# Shaping a nanobody against a Thermosipho DUF721 protein

The target was a DUF721 domain-containing protein from Thermosipho, or possibly one domain of it. The site considered here was mostly helical, with a short loop and a mix of hydrophobic, polar and charged side chains.

Target sequence: MKKLGEVFKEVAIKNKLFRKLYVNTISKEEFSNMIGKPFNEYCEVTNFLNGTLFIECDDNIYVTELNFFKEKIREELNKKIGFKAINKVVIKHRR

The binder was a nanobody of 126 residues, with three binding loops, CDR1 to CDR3.

Starting sequence: QVQLQESGGGLVQAGGSLRLSCAASGSGFTVRTMGWYRQAPGKEREFVAGIFRVGNTLYADSVKGRFTISRDNAKNTVYLQMNSLKPEDTAVYYCAVQVVDDDFDDDDDDGVYYYWGQGTQVTVSS

Predicted complex (target, then binder):
Amino acid sequence: MKKLGEVFKEVAIKNKLFRKLYVNTISKEEFSNMIGKPFNEYCEVTNFLNGTLFIECDDNIYVTELNFFKEKIREELNKKIGFKAINKVVIKHRR
Amino acid sequence: QVQLQESGGGLVQAGGSLRLSCAASGSGFTVRTMGWYRQAPGKEREFVAGIFRVGNTLYADSVKGRFTISRDNAKNTVYLQMNSLKPEDTAVYYCAVQVVDDDFDDDDDDGVYYYWGQGTQVTVSS
């Protein structure tokens, strides 16, 4: 018998709509934990579409600093997700 | 222009320690994020550690608990203290810095630049 979390991961691998919900949910929480304050008060995961995760920040200064860690962010989030769902991270200034 | 000077690499026995330094010099800019990457022979360059201007840090899983990144903003210098070194830590280590021109206006998209150091060899023997 599989644990509940492993069932969710297996469904997310096969179902695009559930995958989007699964990836968004995990990425929002894990991004906030990874980056810590003050960044997690000004930046958040906003969308996942076609393998691209979108992160939006209230100030371009935070956008520029986070871009330095773009690849690390992608790698850590995929690790928590449990499979390579995120192919690209886009960090944007919130309008 | 920004110039980067890396130092502190070399040969060390497994279990040993090294401290890398990277100083950003020049005028007309502010240093924001700084960090370290490494590239082993036949492998892609990988992230090691990074430090935001306000002091928050990030580490690669492979070095967490063994390496410590720090910075001295007055000297525009980033350090990497590497403890409990393993043969798999052998690589060329590159300093990476993000700078903005002193004239940078947040209304513009331009004015953020990324610089890489020349690299310093770290070799860990068994």

Residues were numbered sequentially along each chain, without an antibody numbering scheme. Every structure and binding effect described here was computed, and none was measured. In each round, a script made replacements in the best design so far, the parent, and the variant was compared with it.

## CDR1, CDR2 and the base of CDR3

The starting nanobody had no reliable placement on the target, so its residues had no contacts we could assign. We began with T33L, which exchanged a small polar CDR1 side chain for a larger hydrophobic one. The variant ranked worse. Its placement was also uncertain, leaving any explanation tentative.

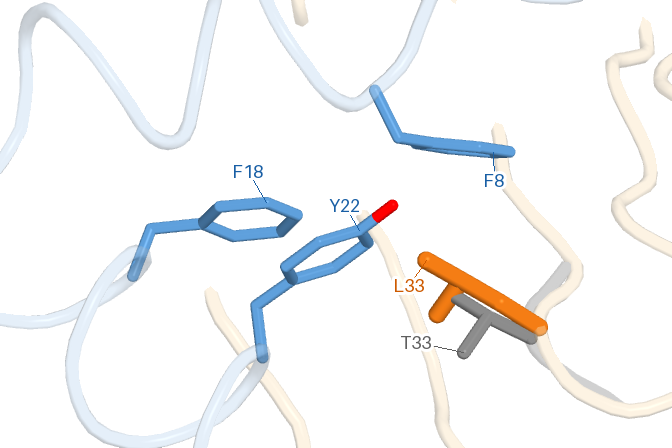
T33L near target Phe8, Phe18 and Tyr22, with the parent laid onto the variant's pose, the old side chain gray, the new one orange and target residues blue. Throughout, dashed lines are the polar contacts of just the one model drawn; the text follows the consensus of the predictions, so the two can differ.

Next, G50Q put a long polar side chain in CDR2, where glycine had offered none. Predicted binding was reduced, and the pose stayed unresolved. The position may have had little room to spare.

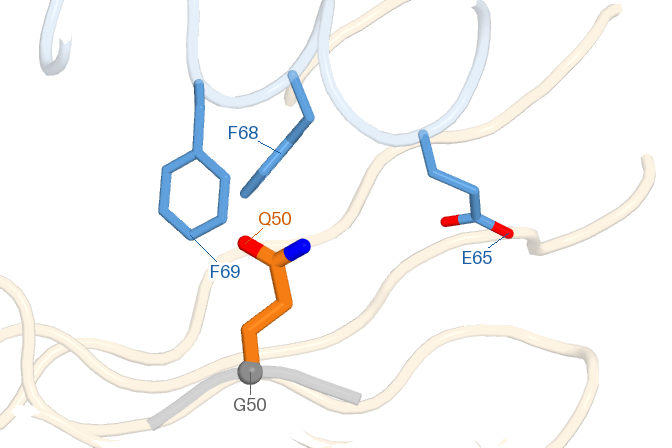
G50Q near target Glu65, Phe68 and Phe69, with the parent laid onto the variant's pose.

Further along CDR2, L58A trimmed a leucine to a methyl group. This ranked worse, again without a dependable pose. One possibility was that useful hydrophobic surface had been removed.

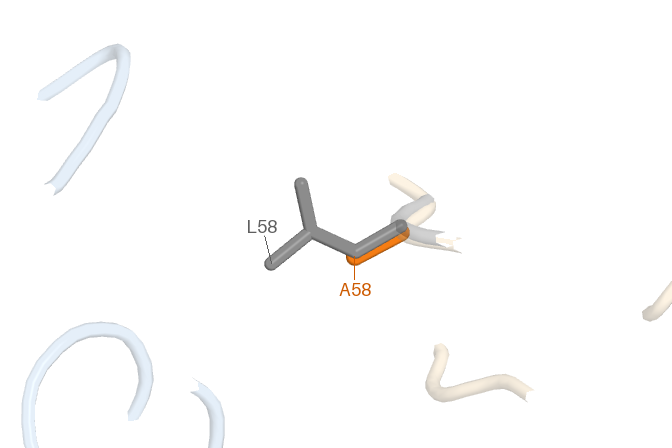
L58A, with the parent laid onto the variant's pose and no target residue near enough to draw.

F52G removed an entire aromatic side chain from the same loop. Predicted binding was reduced. There were no trustworthy contacts to inspect, but glycine both gives up packing surface and loosens a backbone, and either could have mattered.

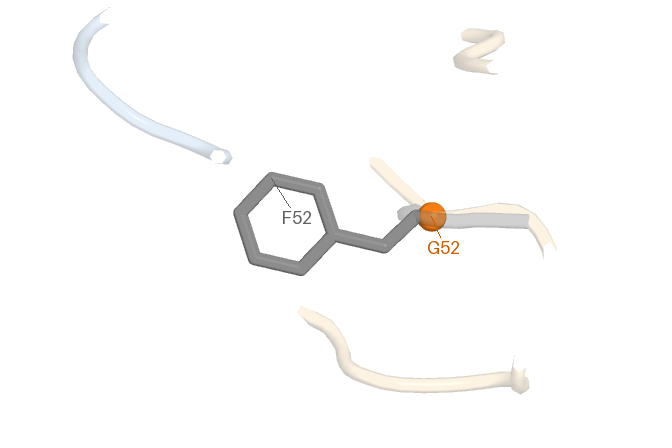
F52G, with the parent laid onto the variant's pose and no target residue near enough to draw.

Back in CDR1, T33Y kept a hydroxyl group but mounted it on a large ring. The variant ranked worse and found no clear placement. Leucine and tyrosine both added bulk, which suggested limited space here.

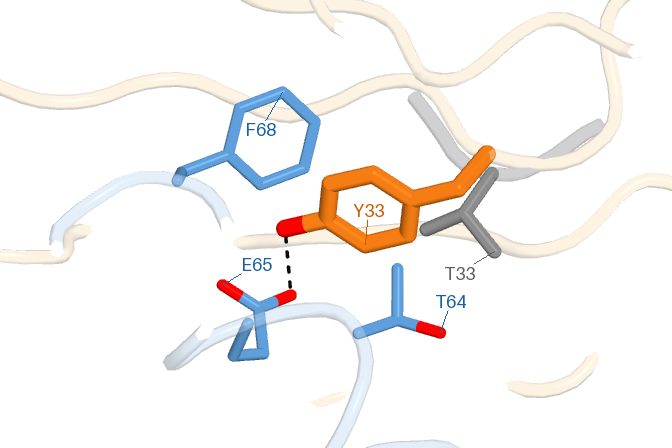
T33Y near target Thr64, Glu65 and Phe68, with the parent laid onto the variant's pose.

At the base of CDR3, A96G took away a single methyl group. Predicted binding was reduced, with the pose still in doubt. Extra flexibility at the foot of a long loop was a plausible cost.

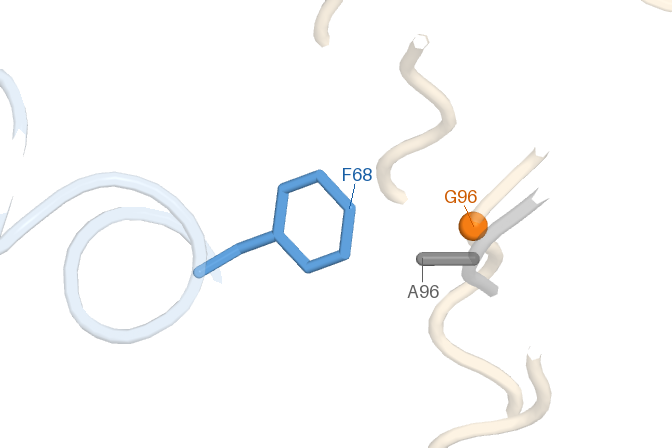
A96G beside target Phe68.

L58R gave CDR2 a long, positively charged side chain in place of leucine. It ranked worse, and the placement remained uncertain. Taken with the alanine result, this hinted that the position needed a sizeable nonpolar group.

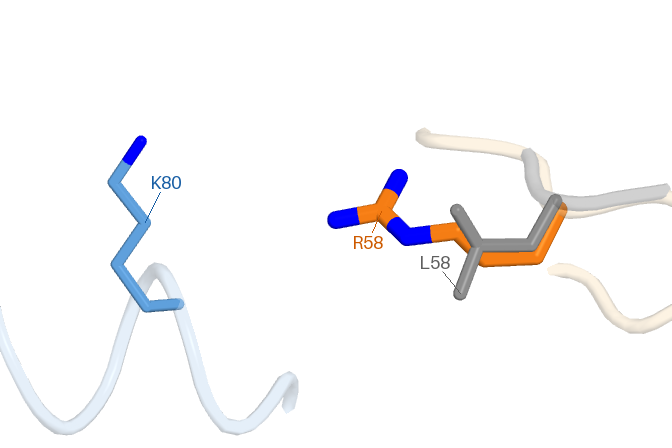
L58R near target Lys80, with the parent laid onto the variant's pose.

F52L kept that CDR2 position hydrophobic while removing its ring. Predicted binding was reduced, and no reliable pose emerged. Since neither glycine nor leucine could stand in, the broad, flat shape of phenylalanine may have mattered.

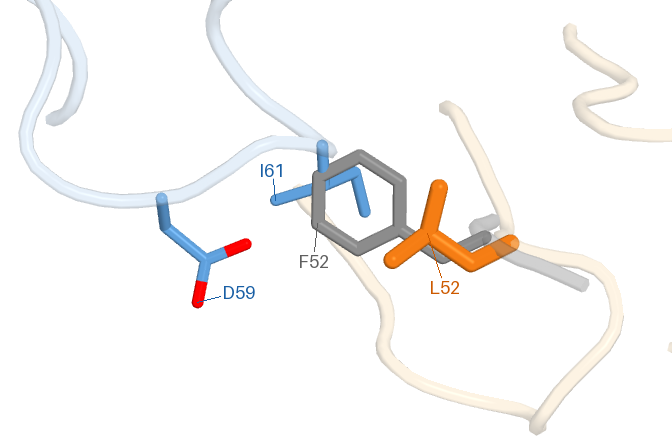
F52L near target Asp59 and Ile61, with the parent laid onto the variant's pose.

## CDR3 and the helix carrying target Phe68

The parent was still the starting sequence. G111D replaced a flexible CDR3 glycine with aspartate, just after a run of acidic residues. The variant ranked better and became the parent. Contacts could now be assigned, yet the binder's Asp111 made no consistent one with the target. The effect may have been indirect, through a more restricted loop or a more negative charge facing a lysine-rich protein.

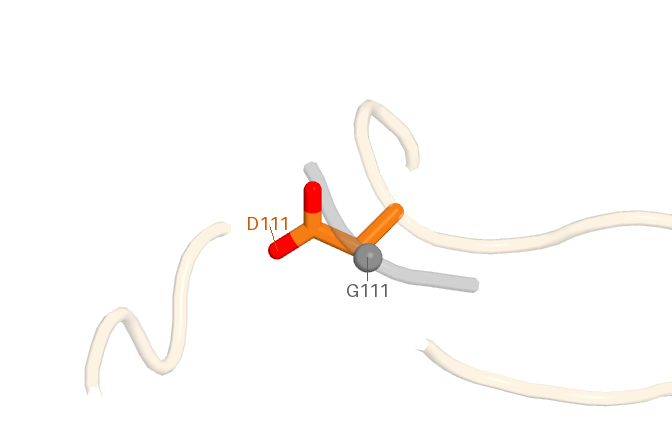
G111D, with no target residue near enough to draw.

R32Y+Y114D changed two loops at once. The binder's Arg32, in CDR1, had rested against target Ile61 and Glu65, and its Tyr114, in CDR3, against target Phe68. The modelled interface deteriorated. The pose became unreliable, perhaps because a positive charge beside a glutamate and a ring beside a phenylalanine had both gone. This round could not separate the two.

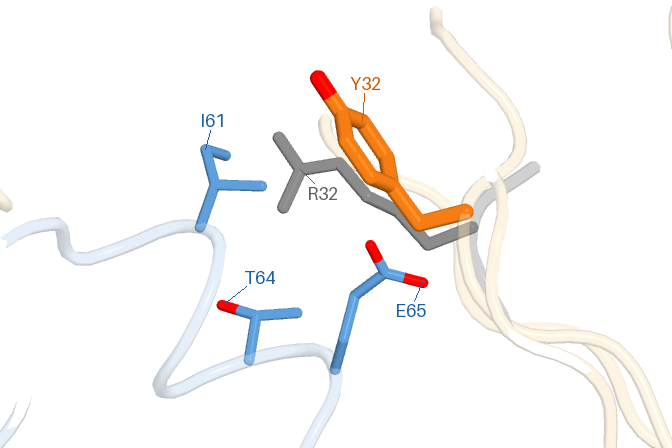
R32Y, one of the paired replacements, near target Ile61, Thr64 and Glu65.

V100P introduced proline into CDR3, at a valine with no persistent target contact. Predicted binding was sharply reduced. The variant had no dependable placement, and lost side-chain contacts could not account for that. Proline restricts the backbone and lacks an amide hydrogen, so it may have disturbed the loop's shape.

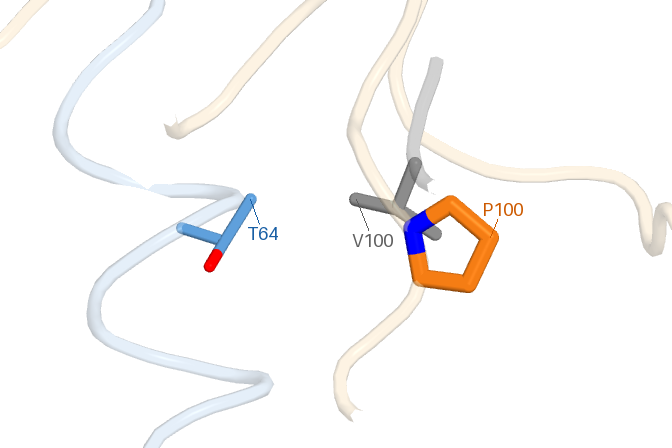
V100P near target Thr64.

## Facing target Phe68 and Phe69

T33A shortened the binder's Thr33, which had hydrogen-bonded to target Glu65 and lain against target Phe68 and Phe69. The modelled interface improved greatly, and this became the parent. Ala33 kept both ring contacts while giving up the hydrogen bond. Elsewhere, the binder's Val54 reached target Pro38, and its Tyr37 lost contact with target Phe68.

A small nonpolar side chain probably let the nanobody settle more comfortably against the rings, which also fitted the leucine and tyrosine results. A good fit was apparently worth more here than a hydrogen bond.

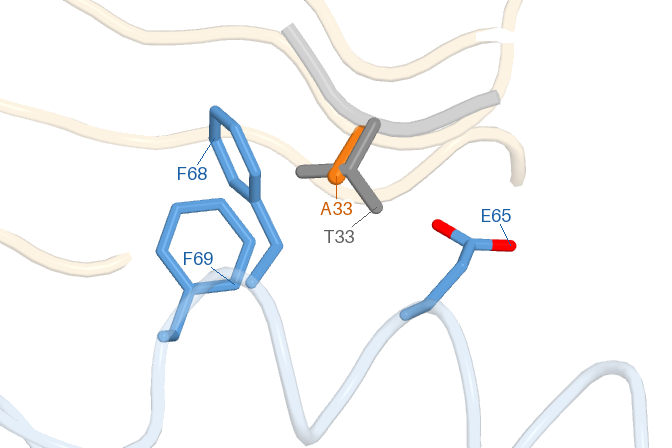
T33A beside target Glu65, Phe68 and Phe69.

Next door, M34L replaced the binder's Met34, which only grazed target Phe68 and Phe69. The variant ranked worse. Leucine grazed the same rings, while the binder's Asn56 gained contact with target Phe39 and its Asp106 a backbone hydrogen bond to target Asn60. These gains did not explain the outcome. This position usually points into a nanobody's core, where a branched side chain may have fitted less well.

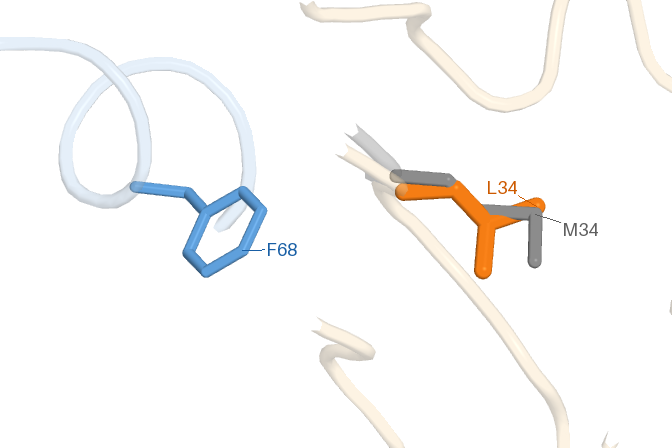
M34L in the binder, near target Phe68.

G50L added a branched hydrophobic side chain at a CDR2 glycine that had just brushed target Phe69. The modelled interface deteriorated severely, and no clear pose remained. With polar glutamine and nonpolar leucine both disfavored, the likely problem was size: the target's ring may have needed the space that glycine left open.

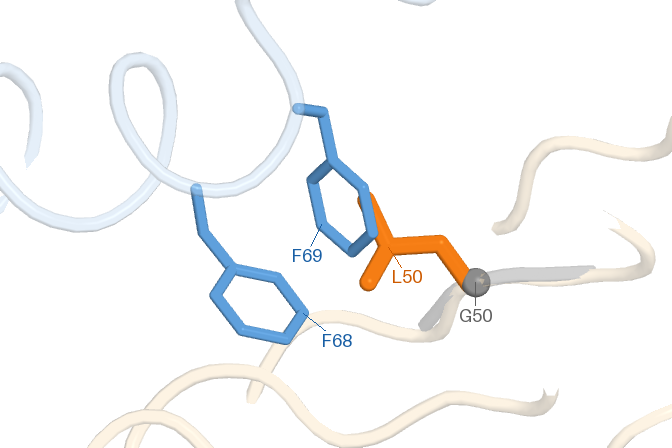
G50L near target Phe68 and Phe69, with the variant laid onto the parent's pose.

## The target's loop and the neighboring hydrophobic patch

N56I replaced a CDR2 asparagine that had hydrogen-bonded to the backbone of target Ile35 and Lys37. It ranked far worse, and the placement became uncertain. Isoleucine's side chain cannot make such bonds, so it probably removed an anchor and left the target's backbone groups without a partner.

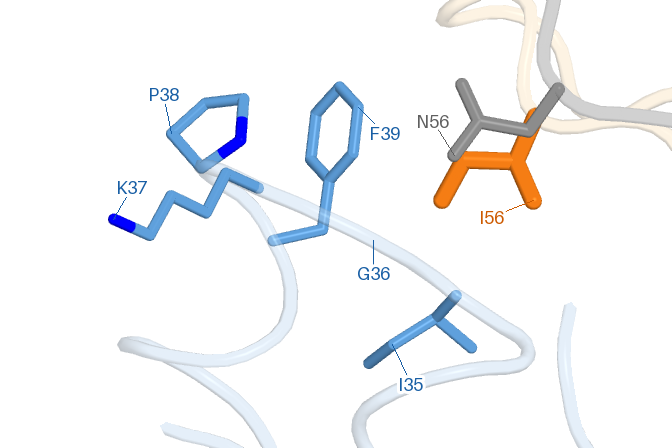
N56I beside target Ile35, Gly36, Lys37, Pro38 and Phe39.

In V54P+Y114D, the binder's Val54 in CDR2 had touched target Pro38, and its Tyr114 in CDR3 had touched target Phe68. Predicted binding was improved, and both replacements were carried forward. Pro54 met target Pro38 and Phe39, the binder's Asn56 also reached Phe39, and Asp114 still lay against Phe68.

Proline may have stiffened the CDR2 turn while presenting a compact nonpolar surface. Neither replacement was tried alone, however, so neither could take the credit. Y114D had now appeared in one better pair and one worse pair, leaving its own effect unknown.

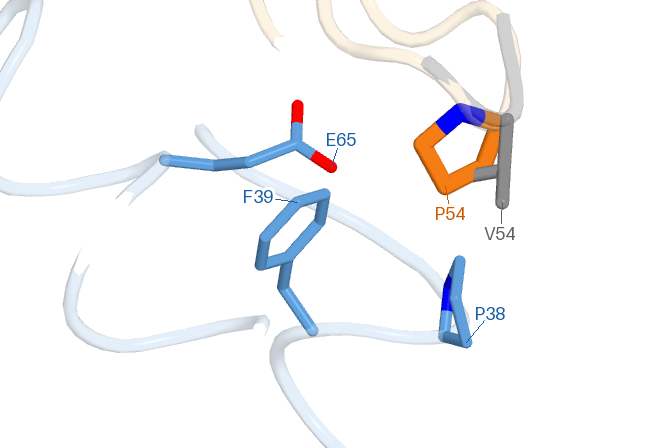
V54P, one of the paired replacements, near target Pro38, Phe39 and Glu65.

F52H substituted a smaller, polar ring for the binder's Phe52, which had nestled among target Ile35, Phe39, Glu65, Leu66 and Phe69. Predicted binding was greatly reduced. The nanobody adopted a different pose, with His52 against target Phe8 and Tyr22. Together with glycine and leucine, this suggested that the original patch needed a side chain that was both aromatic and strongly hydrophobic.

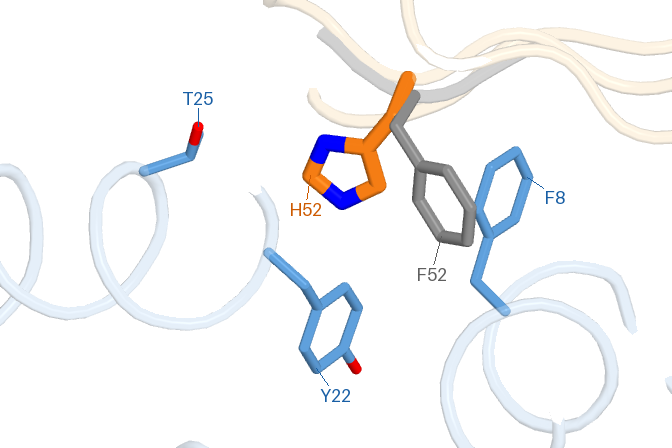
F52H near target Phe8, Tyr22 and Thr25, with the parent laid onto the variant's pose.

A33F placed a phenylalanine in CDR1, where the binder's Ala33 had sat against target Phe68 and Phe69. It ranked far worse and lost its reliable placement. Aromatic rings often pack well together, but they need room. Like leucine and tyrosine before it, phenylalanine was probably too large.

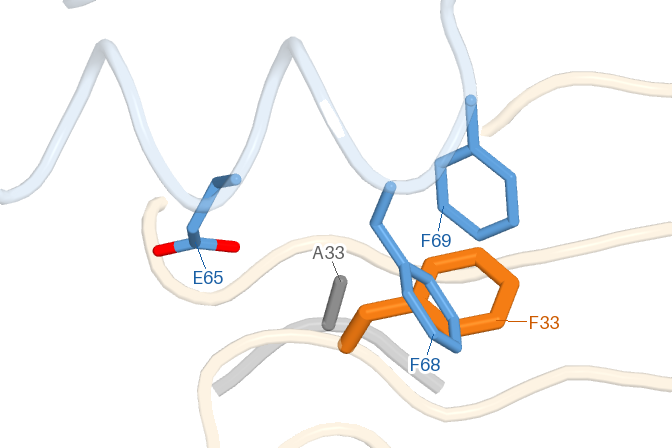
A33F near target Glu65, Phe68 and Phe69, with the variant laid onto the parent's pose.

## What the target wanted from a binder

The best design overall carried T33A+V54P+G111D+Y114D. It ranked far better than the start, and its interface was predicted with confidence.

Final sequence: QVQLQESGGGLVQAGGSLRLSCAASGSGFTVRAMGWYRQAPGKEREFVAGIFRPGNTLYADSVKGRFTISRDNAKNTVYLQMNSLKPEDTAVYYCAVQVVDDDFDDDDDDDVYDYWGQGTQVTVSS

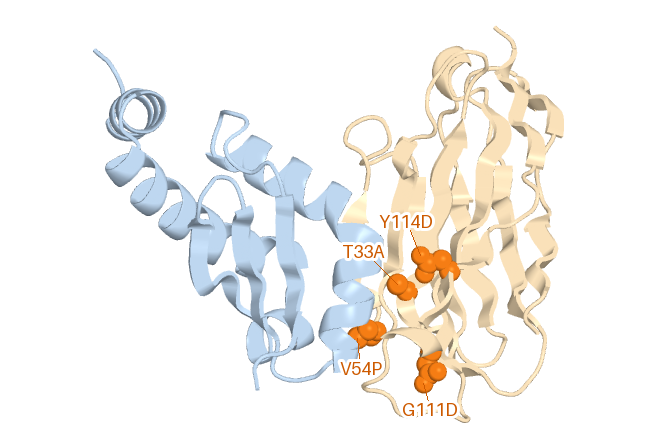
The final complex, with the target pale blue, the binder pale orange and side chains that differ from the start as orange spheres.

The predictions favored a close fit around target Phe68 and Phe69. On the binder, that meant alanine at 33, glycine at 50 and a large hydrophobic ring at 52, reaching the patch around target Ile35, Phe39 and Leu66. They also favored keeping the binder's Leu58 against target Met34, Phe69 and Lys72, and its Ala96 against Phe68.

At the target's loop, they favored a backbone-bonding asparagine at binder position 56. The binder's Pro54 suited the neighboring Pro38 and Phe39, though it was supported only together with Asp114. Away from the main contacts, the binder did best with Met34, Val100 and Asp111.

Other modelled contacts were never tested individually. The binder's Arg32 and Gln98 hydrogen-bonded to target Thr64, and its Arg53, Tyr59 and Asp106 made backbone hydrogen bonds with target Glu65, Lys72 and Asn60, respectively. In the framework, Phe47 leaned on target Phe69 and Lys72, and Asp61 formed a salt bridge with target Lys79. Like charges remained close, with binder Asp61 near target Glu76 and binder Lys64 near target Lys79.

The predictions argued against adding bulk at binder positions 33 or 50, shrinking or polarizing the side chains at 52 or 58, removing the hydrogen-bonding group at 56, or putting proline at 100. They favored small residues where the target's rings came close, a hydrophobic ring where there was room for one, and a polar partner for its exposed backbone.